The starting design is a 66-residue minibinder aimed at a response regulatory domain-containing protein from Pseudomonas.

Target sequence: MKKTQWEKLSPLTGWVIVVEDDPTLRMLVGEILNDLGLRSLEFSTADEALKYMSGSSGGCPLLIADHGLPGQIQGADFIEMMKLRWPSTGAILTSGCYLNSSEIPAGTTYLHKPWSIDNLILAVTTLLKPGRFLAGR

Starting binder: SRDRRYLAVIEIIAQYLKRKLFPDVSDEDYREMLKSRFAGMSPSEAKERLREMLIELIERRRRRRR

The binder lays its first and third helices against the target. In the middle, binder I12 sits against target L25, P114 and W115, while binder Y16 and L54 meet target L28. Salt bridges ring this nonpolar core, reaching the target's D21, D22, E31, D35 and D118.

All structures and outcomes here are model predictions, unverified by experiment. Each mutant is built on the best design so far, called the baseline, and compared with it. Edits always name binder residues.

## Mutant 1: Y16W + R51L + R61F

Y16 touches target L28, E31, I32 and I117 and hydrogen-bonds to D35. R51 rests on target T24, and R61 forms salt bridges with target E31 and D35. The predicted verdict is strongly destabilizing for binding.

W16 loses I32 and the hydrogen bond, F61 finds no lasting partner, and binder I55 leaves target M27, though L51 still meets T24. Removing polar partners from the acidic E31 and D35 is a plausible cost, but the edits cannot be judged separately.

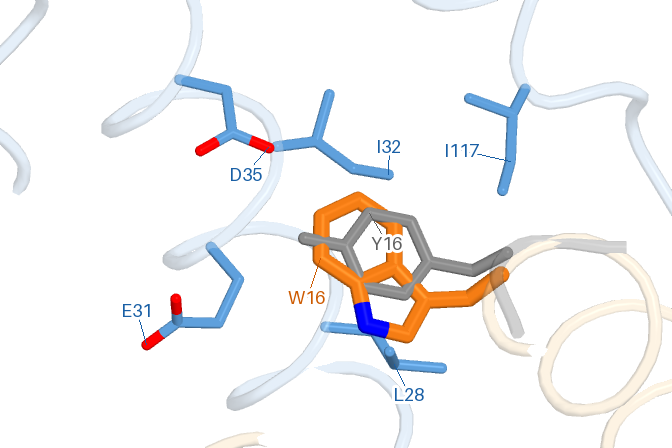
Y16W beside target L28, E31, I32, D35 and I117, with the old side chain gray, the new one orange and target residues blue. Dashes in these pictures mark polar contacts in a single prediction; the text counts only contacts that most of the models share.

## Mutant 2: K20E

K20 makes a salt bridge with target D35. The prediction places K20E level with the baseline, and it is not kept.

E20 has no persistent contact with the target. Even a charge reversal is tolerated, perhaps because binder Y16 and R61 also serve D35.

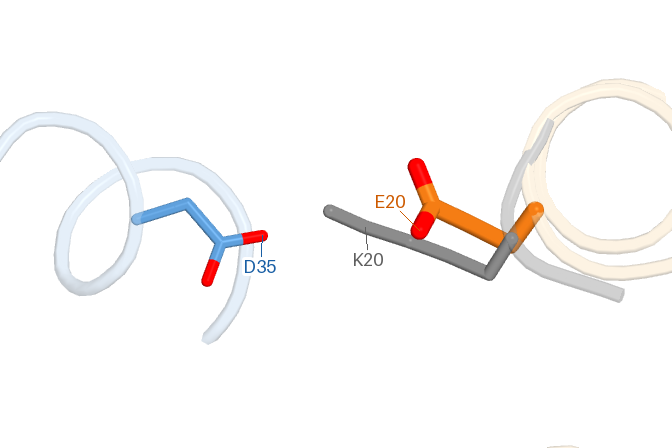
K20E near target D35.

## Mutant 3: I12F + K20N + R51Y

I12 lies against target L25, P114 and W115, K20 pairs with target D35, and R51 touches target T24. With these edits, binding is likely to be far poorer.

The model cannot place this mutant reliably, so its contacts offer no explanation. Since position 20 tolerates glutamate, suspicion falls on the two aromatic rings, which may crowd the interface.

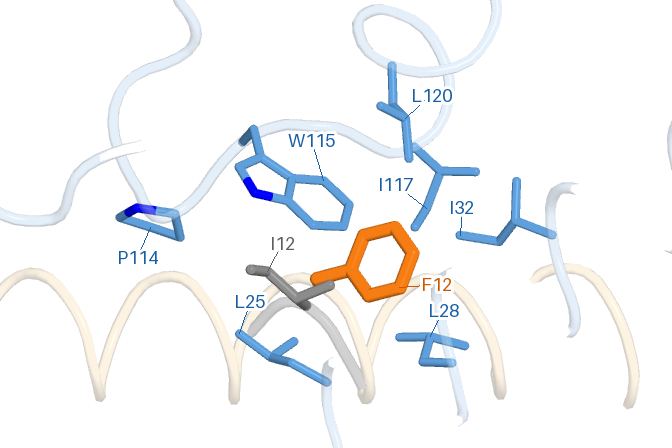
I12F, laid onto the baseline's pose, among target residues including L25, L28, P114 and W115.

## Mutant 4: R61K

R61, on the third helix, bridges target E31 and D35. This edit is predicted to stabilize binding, and the mutant becomes the baseline.

K61 keeps both salt bridges, so the contacts alone do not explain the gain. Lysine's compact charged tip may fit between the two carboxylates better than arginine's broad, flat one.

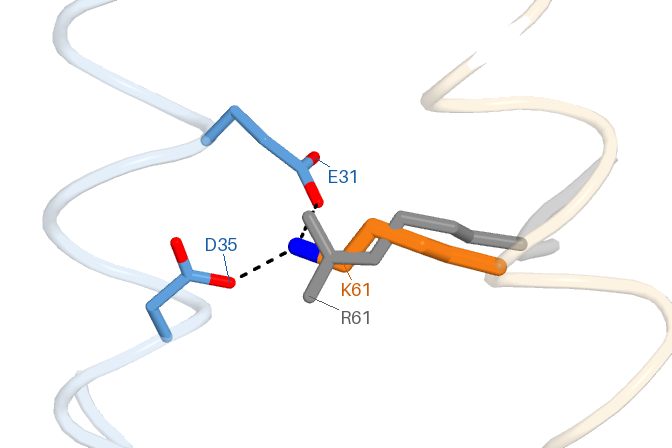
R61K with target E31 and D35.

## Mutant 5: V9T

V9, on the first helix, contacts target D22 and L25. The model ranks V9T about even with the baseline, which stays.

T9 only grazes those residues. Threonine resembles valine in shape but swaps a methyl for a hydroxyl, and the looser contact appears to cost little.

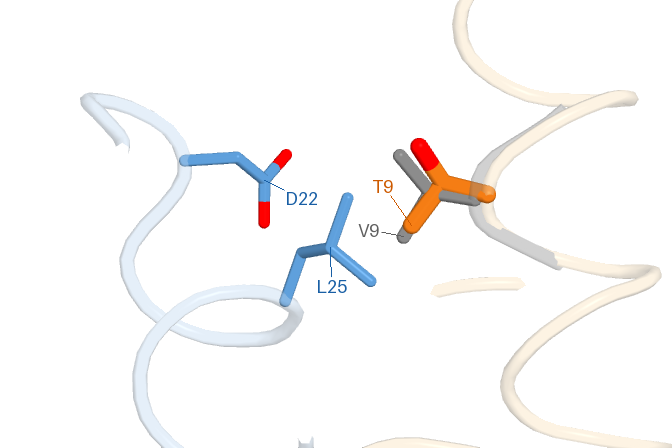
V9T next to target D22 and L25.

## Mutant 6: A8R + E11D + L54W

A8 touches target K113 and P114, E11 touches P114, and L54 lies on target M27 and L28. Binding is expected to be much weaker after these edits.

Each new residue keeps the old partners, and W54 adds target T24. The first helix's contacts shift, however: I12 trades target L25 for L28 and I117, V9 trades D22 for T24, and I13 loses T24. Extra bulk at 8 or 54 may be pushing the core out of register.

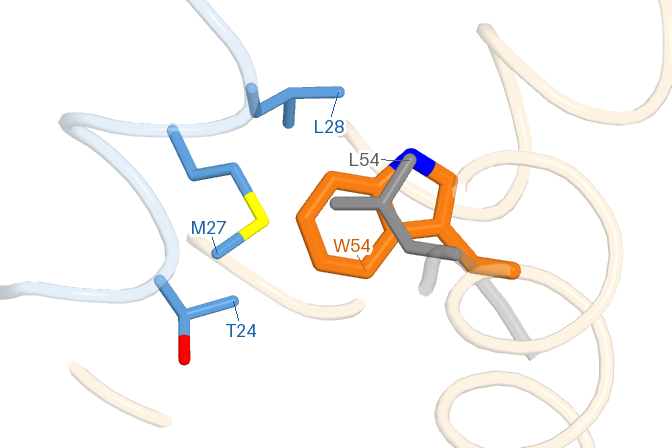
L54W against target T24, M27 and L28.

## Mutant 7: E11V

E11 leans on target P114 without forming a salt bridge. The computed effect on binding is neutral, so the baseline is unchanged.

V11 touches the same proline. The contact probably relies on side-chain carbons rather than on charge.

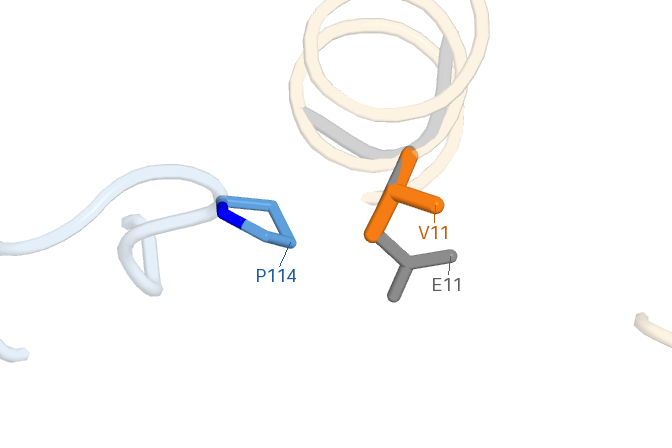
E11V beside target P114.

## Mutant 8: A8K + R51L + K61R

A8 sits by target K113 and P114, R51 meets target T24, and K61 bridges target E31 and D35. The prediction puts this mutant far below the baseline.

No trustworthy binding arrangement emerges. K61R undoes the earlier gain, but arginine there is compatible with a defined pose in the starting design. The other edits probably contribute, perhaps because K8 brings positive charge close to target K113.

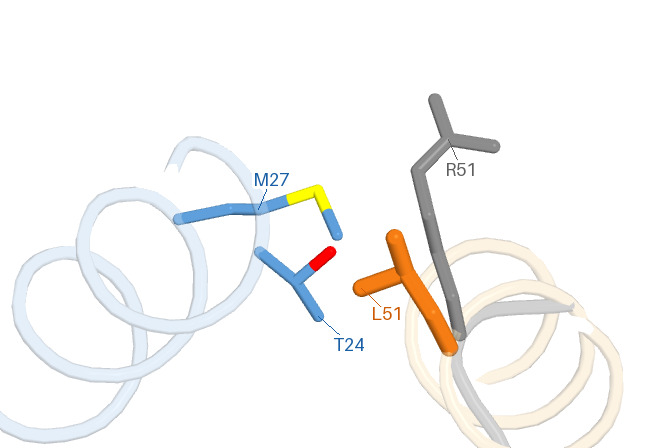
R51L, superimposed on the baseline's pose, near target T24 and M27.

## Mutant 9: A8G + K47A + L54E

A8 contacts target K113 and P114, K47 forms a salt bridge with target D22, and L54 covers target M27 and L28. Made together, these edits are likely to weaken binding greatly.

G8 just brushes P114, A47 loses its partner, and E54 meets T24 and L28 but not M27. Binder Y16 loses its hydrogen bond to D35, and I55 also leaves M27. New salt bridges, from binder R51 to D22 and R62 to E31, do not appear to compensate. A carboxylate on a nonpolar patch is one likely cost, and glycine may also loosen the helix.

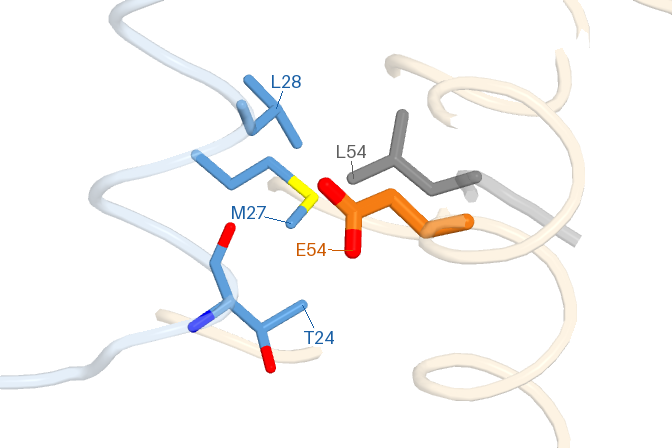
L54E facing target T24, M27 and L28.

## Mutant 10: R19K

R19 rests along target I117 and forms a salt bridge with target D118. The edit is modelled as neutral for binding and is not carried forward.

K19 preserves both interactions. Either residue offers a carbon chain for the isoleucine and a positive tip for the aspartate. The swap that helps at 61 is therefore no general rule.

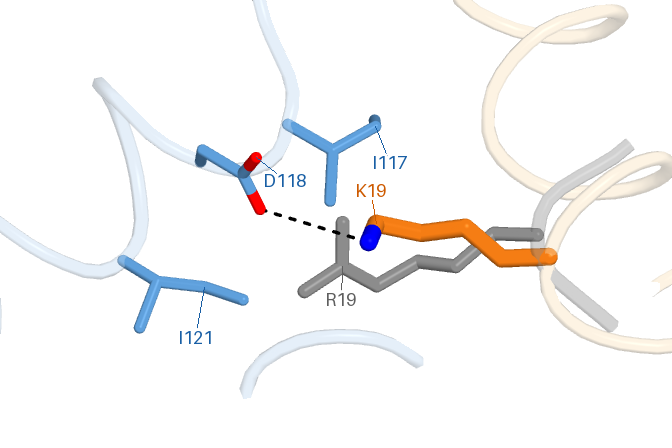
R19K with target I117, D118 and I121.

## Mutant 11: I12L + R51M + R62Q

I12 contacts target L25, P114 and W115, R51 touches target T24, and R62 has no regular partner on the target. The model ranks this mutant far beneath the baseline.

Its position on the target is too uncertain to read contacts from. Leucine branches differently from isoleucine and may fit poorly, or the loss of polarity at 51 may matter, but neither is tested alone.

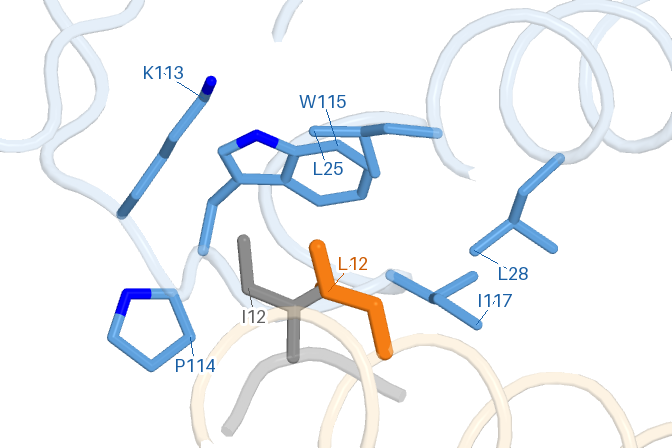
I12L among target L25, L28, K113, P114, W115 and I117.

## Mutant 12: I12M + L54A + R62I

I12 again starts against target L25, P114 and W115, with L54 on target M27 and L28 and R62 making no sustained contact. Binding is predicted to be far poorer.

The model settles on no dependable pose. Alanine at 54 would remove much of the cover for M27 and L28, a possible cause that cannot be separated from the other edits.

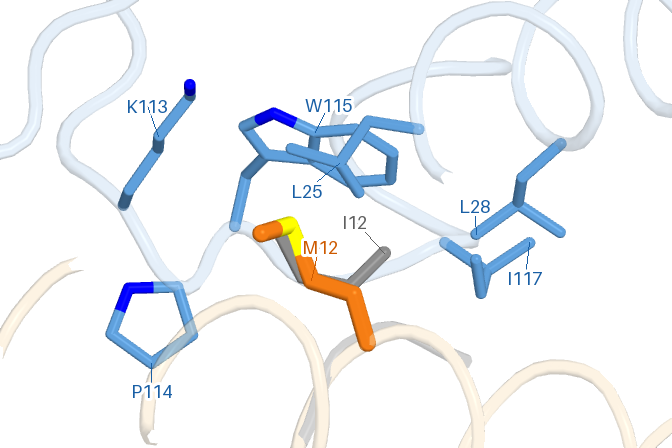
I12M with target L25, P114, W115 and their neighbours.

## Mutant 13: Y6Q + I12M + R51H

Y6 does not consistently touch the target, I12 meets target L25, P114 and W115, and R51 lies on target T24. The predicted verdict is stabilizing for binding, and all three edits join K61 in the new baseline.

M12 keeps isoleucine's partners and adds target K113. H51 hydrogen-bonds to T24 and also touches M27, while Q6 stays clear of the target. Binder V9 gains contact with T24, and Y16 now lies against D35. Flexible methionine may follow the surface more closely, and histidine suits a spot that is part polar, part greasy, but credit belongs to the set. I12M also appears in mutant 12, so its companions evidently matter.

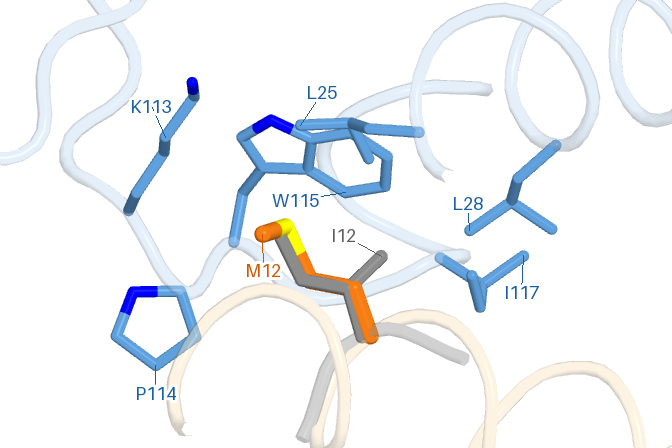
I12M surrounded by target L25, L28, K113, P114, W115 and I117.

## Mutant 14: R2K + V9T + K47Y

R2 has no stable target partner, V9 touches target D22, T24 and L25, and K47 pairs with D22. The prediction places this mutant below the baseline.

K2 remains unengaged, T9 only skims D22 and L25, and binder H51 loses M27. Y47 hydrogen-bonds to D22 and T24 and rests on the latter, but the salt bridge is gone. That loss may be the cost, since V9T alone is neutral, albeit on an earlier baseline.

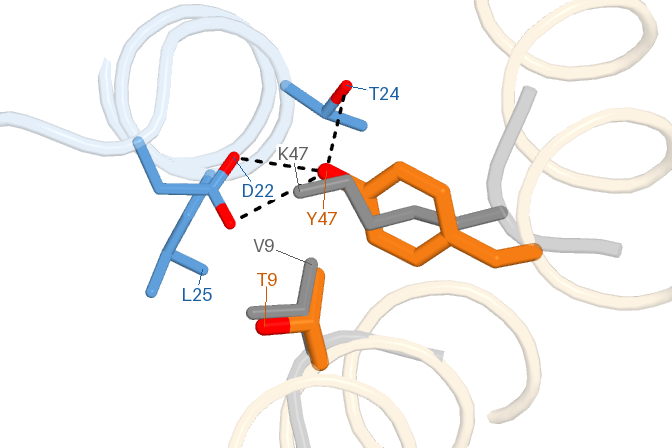
K47Y and V9T near target D22, T24 and L25.

## Mutant 15: E11L

E11 still touches only target P114. With leucine here, binding is likely to be comparable, and the edit is not adopted.

L11 keeps the proline contact, while binder Q15 gains target S116 and loses its hydrogen bond to the W115 backbone. As with valine, added hydrophobicity seems to buy nothing here.

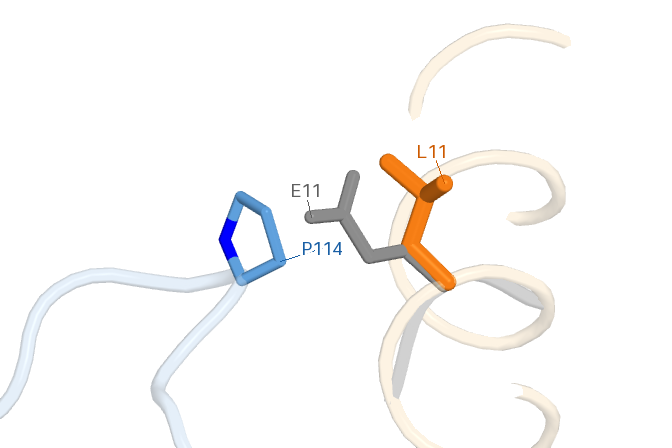
E11L alongside target P114.

## Mutant 16: A46S

A46, on the third helix, makes no lasting contact with the target. The computed verdict is neutral for binding, and the baseline stands.

S46 is also out of reach, which probably explains the result. Binder Q15 picks up a contact with target S116, with no evident benefit.

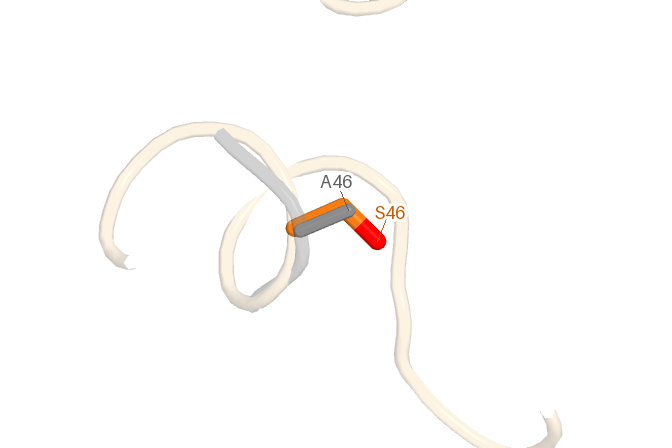
A46S, with no target residue close enough to be drawn.

## What the target wants

The best design is mutant 13, carrying Y6Q + I12M + R51H + R61K. It is predicted to bind better than the starting design, with a confidently modelled interface.

Final binder: SRDRRQLAVIEMIAQYLKRKLFPDVSDEDYREMLKSRFAGMSPSEAKERLHEMLIELIERKRRRRR

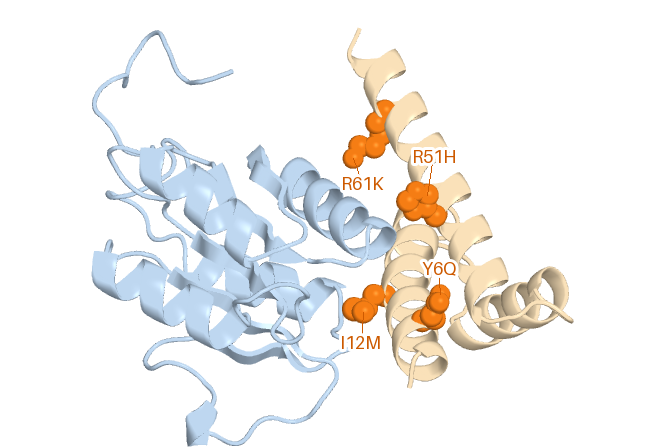
The final complex, with the target pale blue, the binder pale orange and side chains that differ from the start as orange spheres.

The predictions favor a snug nonpolar core. Binder M12 covers target L25 and K113 to W115, while binder L54, I55 and I58 cover target M27, with L54 also on L28. Binder Y16 combines a ring for L28 and I32 with a hydroxyl for D35, and H51 offers a hydrogen bond to T24. Binder Q15, never edited, bonds to the backbone of target W115 and I117.

Around that core, the model favors positive side chains facing the target's acids: lysine at 61 for E31 and D35, the clearest single-edit gain, lysine at 47 for D22, and arginine or lysine at 19 for D118. Positions 9, 11, 20 and 46 tolerate the single edits tried.

The predictions argue against replacing A8 or L54, putting an aromatic ring at 12, placing leucine, methionine or tyrosine at 51, or stripping polar partners from D22 and the E31 and D35 pair together. These warnings all come from combined edits, so none is pinned to a single residue.